Engineer: A lone phenylalanine sits among the many charged side chains of this mostly helical site, on a bacterial STAS/SEC14 domain-containing protein. The binder is a nanobody, and both chains are numbered sequentially, without an antibody scheme.

Target: MFESEYARCEYIEKDNVVFHTWKKEAHYDDYRDPVKASLELLRDHENSVFIVDARNGFEDVPEDVEWGFKWFLPELKKTGCKIWGFILPQVCQIEGEIDLWTKEIEKNFRVIRAESYEDIVKQIGVGV

Starting nanobody: EVQLVESGGGLVQAGGSLRLSCVASGITIEILLMAWYRQPPGNERDWVATIVFDYISYADSVKGRFTVSRDNAKNTLYLQMNSLEPEDTATYYCWDYRNKIWGQGTLVTVSS

Co-folded model of the target and the binder:
């Protein structure tokens, strides 16, 4: 488990999920360190599902978007991860940011959006 | 105040080419995180391409035919469209993700 002021990253064995929770707006090292910690958990747990709780999500600085697209997503693909879940509020104030990431993520991953962790886990078995 | 203005649309035969421009203006604008979208007649806007600094990503439907480029000195984003097909007919928009601004659009019509 990784924990900082900005994020929590943990592996949930019963569901085979790497669960990344944003707590607070983060940029540069404060953003990238938790993301790298989640990647290490994904490397350690082959074929796990990646779920991001973005209910406290934020707009990324362009430098972190580029880093994510150029480095993180290719590295994530190498772990065997095939599913990326977003936990979002019913009214999402960062919908444009989620759409930006989704267009890139869905090139190699199934993207699932839901309002809770439990709803994403339900959807994993049925293909939404 | 940030403003995006697209141009370069027109009528072209299938197999032809067009180059679209998106000129950004404003006191402090930088076109760092942008996209091209298109809206076919009677349909919703479809994503075409994203540009983040020098990283460029394309929708599968346009990959290999469309090329995005940027001239930072002119604050201009370009879309070079080659091997145009009738299904490319749409109004083309540029989008600034951070200022949340659409341009007014430029119409591209591809005839058979």
């Amino acid at each position: 488990m990784f924990e900082s002021e900005y994020a929590r990253c943990e592996y949930i064995e019963k569901d085979n999920v790497v669960f990344h929770t944003w707590k607070k707006e983060a940029h540069y090292d404060d953003y990238r360190d938790p993301v790298k910690a989640s990647l290490e958990l994904l490397r350690d747990h082959e074929n796990s599902v990646f779920i991001v709780d973005a209910r406290n999500g934020f707009e990324d600085v362009p430098e972190d978007v580029e880093w994510g697209f150029k480095w993180f997503l290719p590295e994530l693909k190498k772990t065997g991860c095939k599913i990326w879940g977003f936990i979002l509020p019913q009214v999402c104030q960062i919908e444009g940011e989620i759409d930006l990431w989704t267009k890139e993520i869905e090139k190699n991953f199934r993207v699932i959006r839901a309002e809770s962790y439990e709803d994403i886990v339900k959807q994993i078995g049925v293909g939404v | 105040e940030v403003q995006l203005v697209e141009s370069g649309g027109g009528l072209v035969q299938a197999g032809g080419s067009l180059r679209l421009s998106c000129v950004a203006s404003g006191i402090t604008i930088e076109i760092l995180l942008m996209a091209w979208y298109r809206q076919p007649p009677g349909n919703e806007r479809d994503w075409v391409a994203t540009i983040v600094f020098d990283y460029i990503s394309y929708a599968d439907s346009v990959k290999g035919r469309f090329t995005v480029s940027r001239d930072n000195a002119k604050n201009t984003l370009y879309l070079q469209m080659n091997s145009l097909e009738p299904e490319d007919t749409a109004t083309y928009y540029c989008w600034d993700y951070r200022n949340k601004i659409w341009g007014q659009g430029t119409l591209v019509t591809v005839s058979s």

Analyst: All structures and binding effects here are predicted, not measured. Each mutant is compared with its parent, the best design so far.

Engineer: True or false: with D54G/Y55W/Y97R, the nanobody is predicted to bind less well than the parent.

Analyst: True, far less well. In the parent, binder Tyr55 lies against target Phe69, Lys70 and Glu104, hydrogen-bonding to the last. Binder Tyr97 covers target Leu100, and binder Asp54 grazes target Glu66. The mutant has no reliable placement, and no single swap can be blamed.

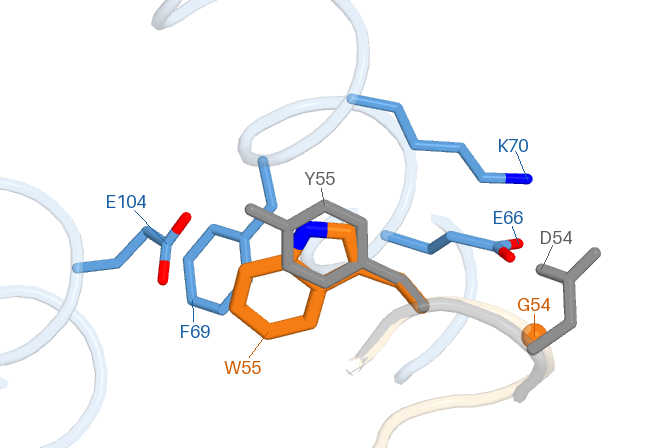
Y55W and D54G, overlaid on the parent's pose, with old side chains gray, new ones orange, and target Glu66, Phe69, Lys70 and Glu104 blue. Throughout, dashed lines are the polar contacts of just the one model drawn; a bond that most other predictions lack is treated as absent in the text.

Engineer: Does D54Y lose or gain predicted affinity?

Analyst: It loses a great deal. This CDR2 position gains a backbone hydrogen bond to target Glu66, but other contacts shift: binder Leu33 trades target Val65 for Pro62, and binder Lys100 loses its salt bridge to target Glu59. The bulky ring may nudge the nanobody into a poorer fit.

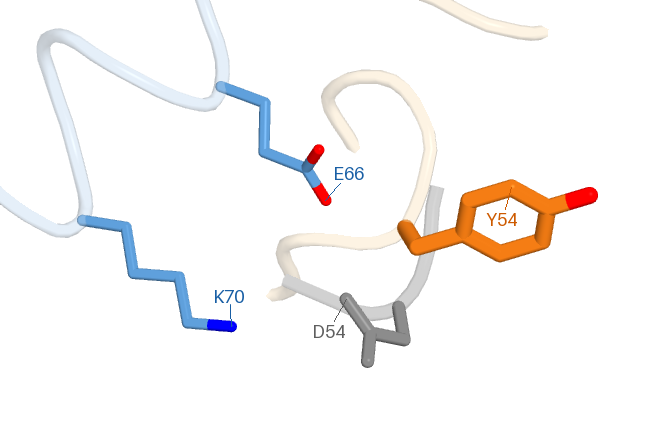
D54Y beside target Glu66 and Lys70.

Engineer: Claim: R98K is a better predicted binder than the parent. Agree or disagree?

Analyst: Disagree; it is expected to bind worse. Arg98, in CDR3, forms a salt bridge with target Glu97 and a hydrogen bond to the backbone of target Asp60. Lysine keeps the charge but holds neither, perhaps because it lacks arginine's broad array of hydrogen-bond donors.

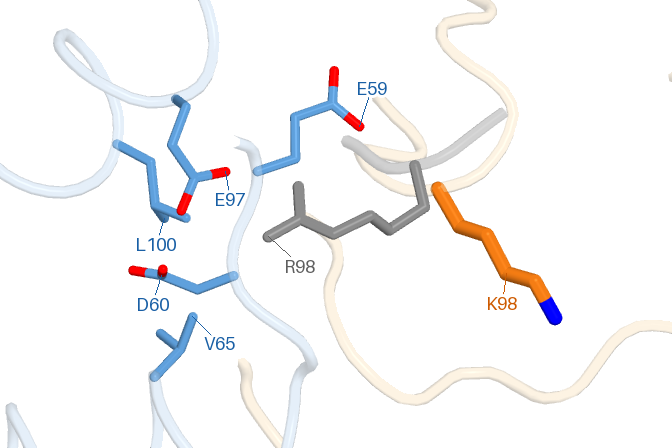
R98K with target Glu59, Asp60, Val65, Glu97 and Leu100.

Engineer: True or false: Y55E weakens modelled binding.

Analyst: True, greatly. No dependable complex emerges. The swap removes the CDR2 ring resting on target Phe69 and Lys70 and puts a negative charge where a hydrogen bond to target Glu104 belongs. Lost packing and repulsion probably both matter.

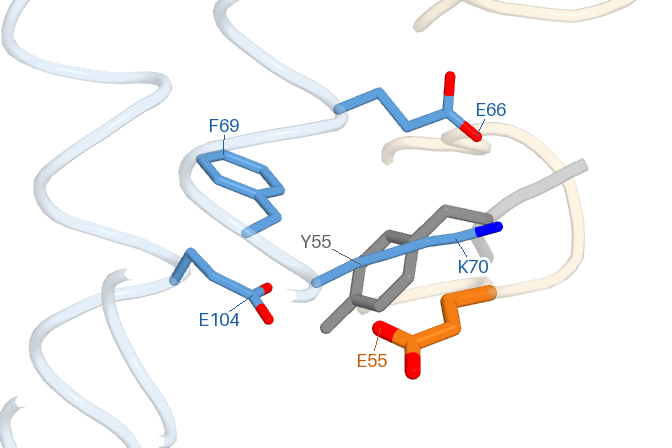
Y55E with target Glu66, Phe69, Lys70 and Glu104.

Engineer: Does F53L lower or raise computed affinity?

Analyst: It raises it, and this mutant becomes the parent. Leucine in CDR2 touches the same target residues as phenylalanine, Pro62, Glu63 and Glu66, while neighbouring binder Asp54 gains a backbone hydrogen bond to Glu66. The smaller hydrophobic side chain may let the loop settle against the helix.

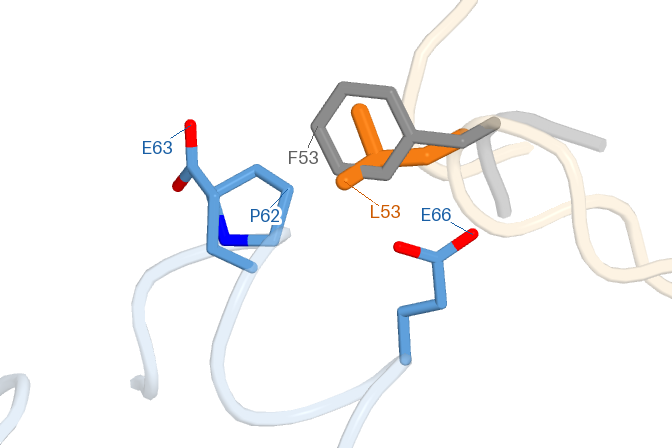
F53L against target Pro62, Glu63 and Glu66.

Engineer: Claim: S57E improves predicted binding. Agree or disagree?

Analyst: Disagree; it comes out far worse. Ser57, in CDR2, hydrogen-bonds to target Glu104 and Lys107. Glutamate only brushes Lys107 and is probably repelled by Glu104. Binder Tyr58 also loses its backbone hydrogen bond to Lys107, and binder Lys100 its bridge to target Glu59.

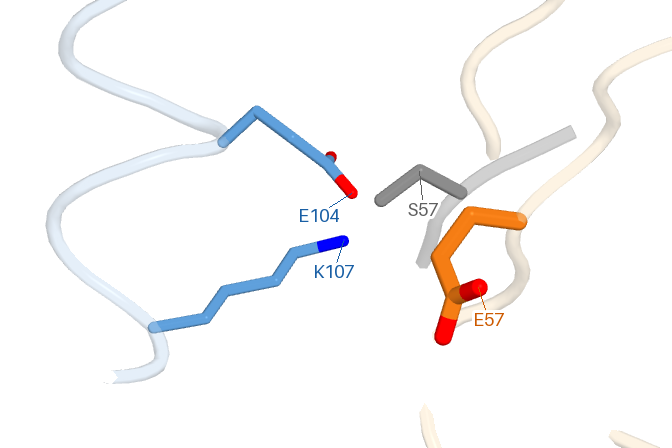
S57E beside target Glu104 and Lys107.

Engineer: True or false: with Y55D, expected binding falls below the parent's.

Analyst: True, far below, and the nanobody cannot be placed with confidence. Like glutamate, aspartate brings an acid toward target Glu104 and has no ring to cover target Phe69 and Lys70. Shortening the acid does not appear to help.

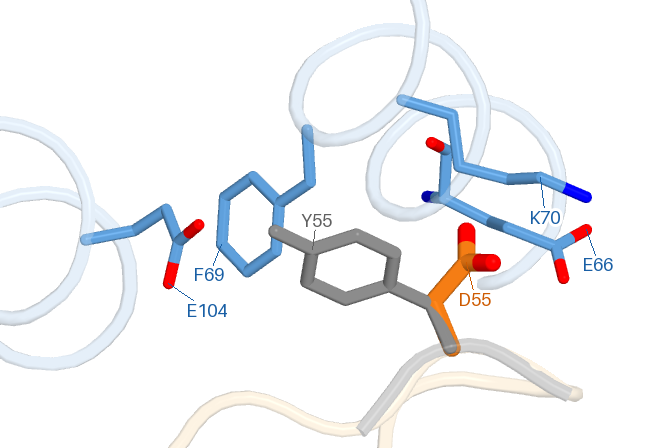
Y55D, overlaid on the parent's pose, with target Glu66, Phe69, Lys70 and Glu104.

Engineer: Does I31R/R98K/K100R lose or gain predicted affinity?

Analyst: Neither; it is about level, so the parent stays. In this parent, binder Ile31 and Arg98 have no lasting target contact. The new Arg31, in CDR1, leans on target Pro62 and pairs with Glu63. In CDR3, Lys98 meets target Glu59, and position 100 moves its salt bridge from there to target Glu95. Binder Val52 loses target Phe69, so gains and losses may cancel.

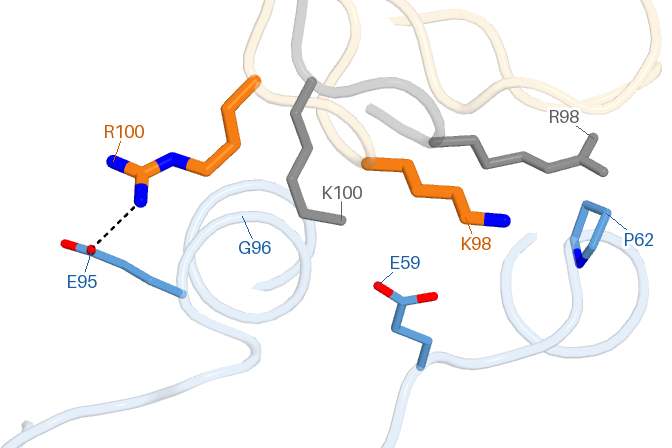
R98K and K100R with target Glu59, Pro62, Glu95 and Gly96.

Engineer: Claim: L33F is modelled to bind better than the parent. Agree or disagree?

Analyst: Disagree; far worse. Either side chain at this CDR1 position reaches target Pro62, Val65 and Leu100. But binder Tyr58 loses its backbone bond to target Lys107, and binder Lys100 switches from target Glu59 to Glu95. The larger ring may wedge the surfaces out of alignment.

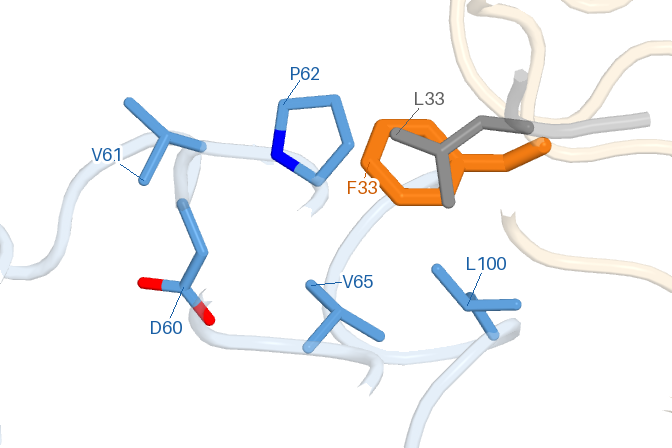
L33F among target Asp60, Val61, Pro62, Val65 and Leu100.

Engineer: True or false: L53S/S57R/R98D reduces predicted binding.

Analyst: True, severely, and no trustworthy pose remains. The swaps remove the leucine lying on target Pro62, Glu63 and Glu66, replace the serine bonded to target Glu104 and Lys107 with a long cation, and add an acid to CDR3 near an acidic surface. Any of these could contribute.

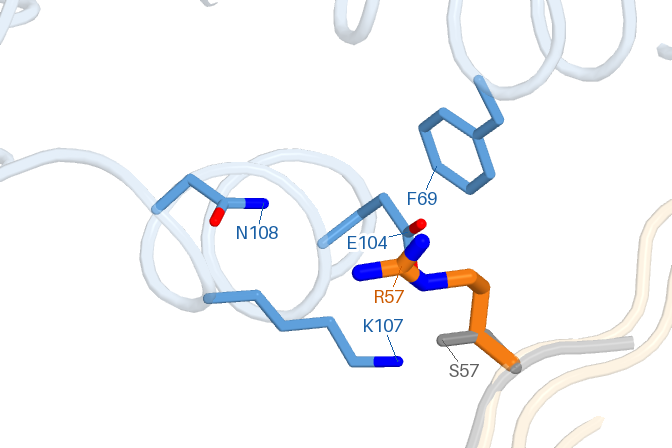
S57R, overlaid on the parent's pose, with target Phe69, Glu104, Lys107 and Asn108.

Engineer: Is V52N a loss or a gain in computed affinity?

Analyst: A large loss, with the binding mode left uncertain. Val52, in CDR2, nestles among target Pro62, Val65, Glu66 and Phe69. Asparagine is similar in size, but its amide would probably lack hydrogen-bond partners in this largely nonpolar patch.

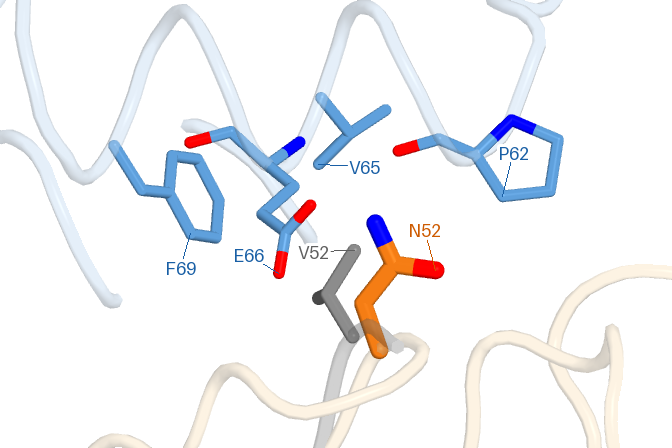
V52N, overlaid on the parent's pose, with target Pro62, Val65, Glu66 and Phe69.

Engineer: Claim: S57A beats the parent in predicted binding. Agree or disagree?

Analyst: Disagree; it falls far behind. Without the hydroxyl, the hydrogen bonds to target Glu104 and Lys107 give way to faint contact. Binder Tyr58 and framework Trp47 also let go of Lys107. Being small is apparently not enough; the serine may hold that lysine in place for its neighbours.

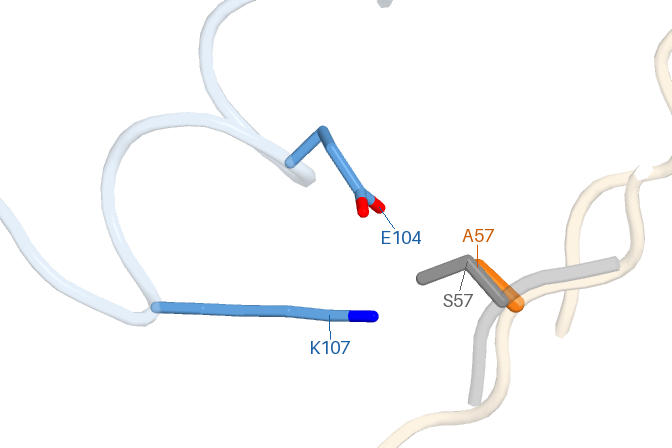
S57A beside target Glu104 and Lys107.

Engineer: True or false: L53P/S57T/Y58W is expected to bind less well than the parent.

Analyst: True, much less well. All three CDR2 positions engage the target in the parent: Leu53 around target Pro62, Ser57 and Tyr58 at target Lys107. Proline restricts the backbone and the other swaps add bulk, but the mutant has no credible pose and their effects cannot be separated.

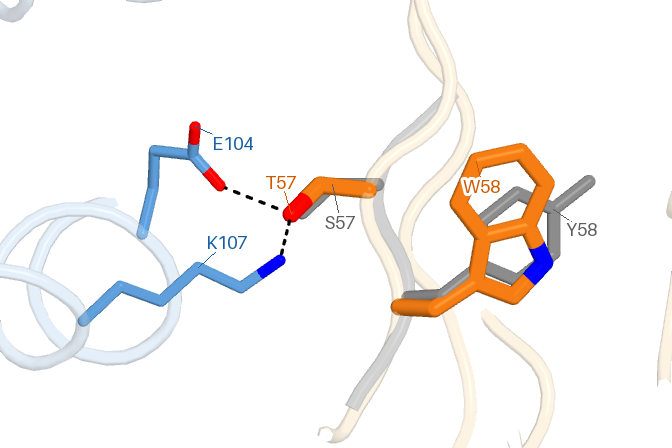
S57T and Y58W with target Glu104 and Lys107.

Engineer: Does L32Y/S57T/Y97F lose or gain modelled affinity?

Analyst: It loses heavily. Binder positions 32 and 97 still touch target Pro62 and Leu100, respectively. Binder Thr57, despite its hydroxyl, misses serine's bonds to target Glu104 and Lys107. Binder Tyr55 stops packing against Glu104, and binder Lys100 parts from target Glu59. Threonine is a plausible cause, though it is not tested alone.

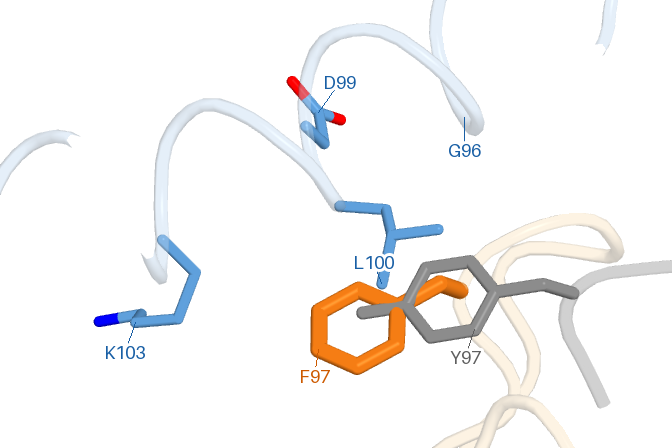
Y97F with target Gly96, Asp99, Leu100 and Lys103.

Engineer: Claim: R98V is the better predicted binder. Agree or disagree?

Analyst: Disagree; it is far worse, with no well-defined complex. Binder Arg98 has no stable partner in this parent, so the contacts don't explain it. A positive charge may help near the acidic target, or valine may distort CDR3.

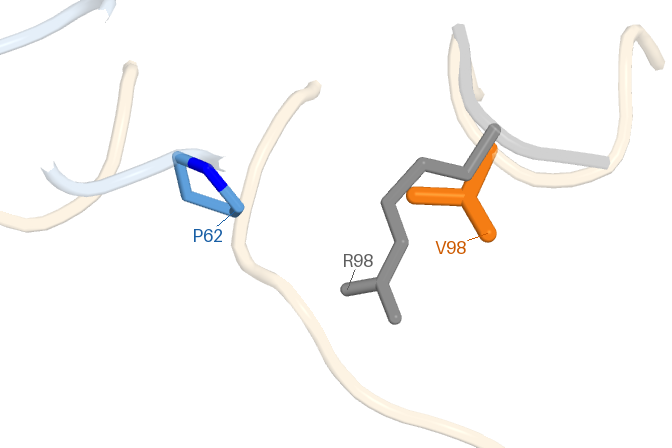
R98V, overlaid on the parent's pose, with target Pro62.

Engineer: True or false: V52Y weakens computed binding.

Analyst: True, sharply, and no convincing placement appears. Tyrosine is probably too large for valine's niche between target Pro62 and Phe69. Together with V52N, this suggests the position needs something both compact and nonpolar.

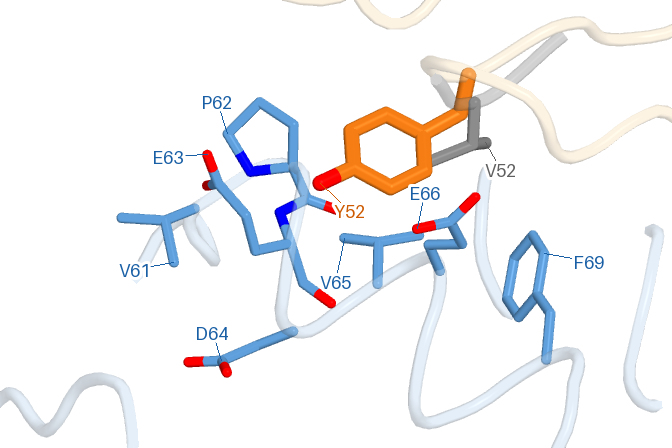
V52Y, overlaid on the parent's pose, with target Val61 through Glu66 and Phe69.

Engineer: Does predicted affinity fall or rise with L53K?

Analyst: It falls. Lysine keeps leucine's contacts with target Pro62, Glu63 and Glu66 and adds a salt bridge to Glu63, while binder Lys100 shifts from target Glu59 to Glu95. The new bridge may not repay the cost of partly burying a charge.

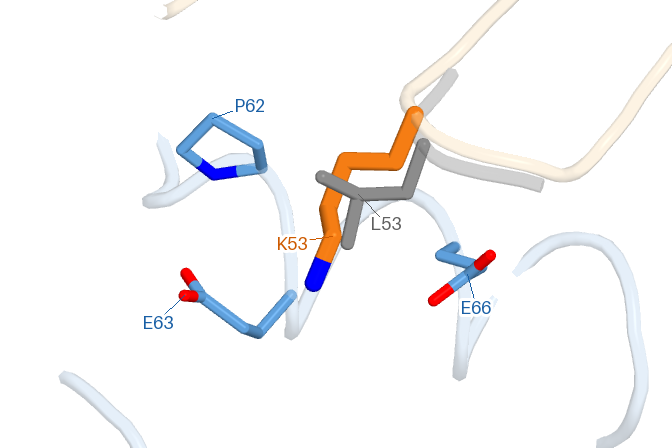
L53K against target Pro62, Glu63 and Glu66.

Engineer: Claim: I31R/L33P/R98K is predicted to bind better than the parent. Agree or disagree?

Analyst: Agree, and these swaps are kept. At positions previously without steady contacts, binder Arg31 rests on target Pro62 and bridges to Glu63, and binder Lys98 meets target Glu59. Binder Pro33 keeps target Leu100 but gives up Pro62 and Val65. Binder Tyr97 gains target Asp99, while binder Lys100 loses its Glu59 bridge.

The roughly neutral I31R/R98K/K100R shares two of these swaps. Proline may make the difference by shaping CDR1, but the mutants also differ at position 100, so it cannot take sole credit.

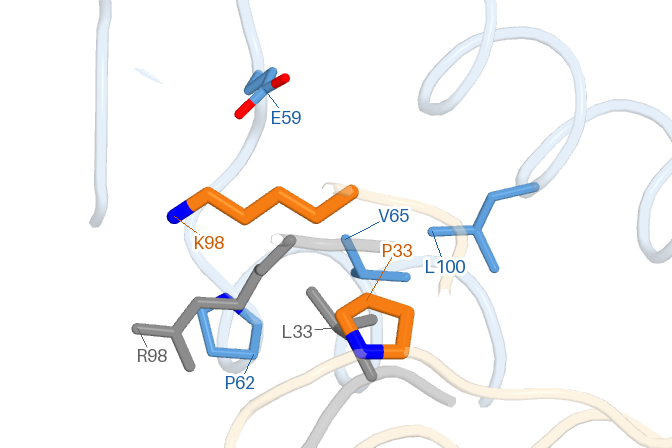
R98K and L33P with target Glu59, Pro62, Val65 and Leu100.

Engineer: Which design is best overall?

Analyst: The one carrying I31R/L33P/F53L/R98K. It is predicted to bind far better than the start, with a confidently modelled interface.

Its sequence: EVQLVESGGGLVQAGGSLRLSCVASGITIERLPMAWYRQPPGNERDWVATIVLDYISYADSVKGRFTVSRDNAKNTLYLQMNSLEPEDTATYYCWDYKNKIWGQGTLVTVSS

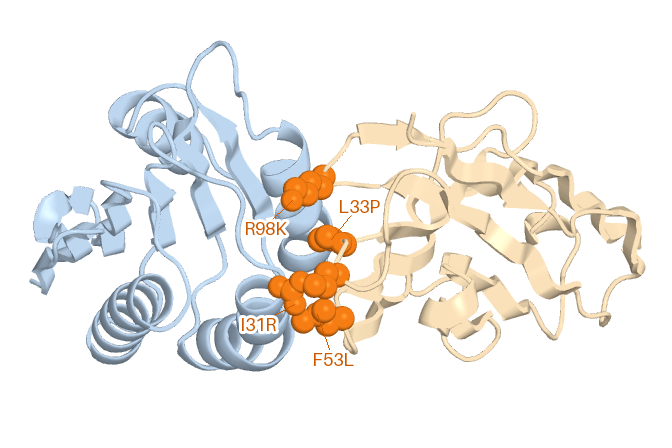
The whole final complex, with the target pale blue, the binder pale orange, and side chains that differ from the start as orange spheres.

Engineer: What does this target want from a binder?

Analyst: The predictions favor an interface carried by CDR2. That means compact, nonpolar Val52 against target Val65 and Phe69, leucine over phenylalanine or lysine at 53, Tyr55 across target Phe69, Lys70 and Glu104, and Ser57's small hydroxyl between target Glu104 and Lys107. Binder Trp47 and Tyr58 also hold Lys107, and binder Tyr97 covers target Leu100.

Around that core, they favor binder Arg31, Pro33 and Lys98 as a set, with the positive side chains facing target Glu63 and Glu59. On the binder, they argue against acids at 55 or 57, alanine at 57, asparagine at 52, valine at 98, and aromatic bulk at 33, 52 or 54. Close fit in CDR2 appears to count for more than an extra salt bridge.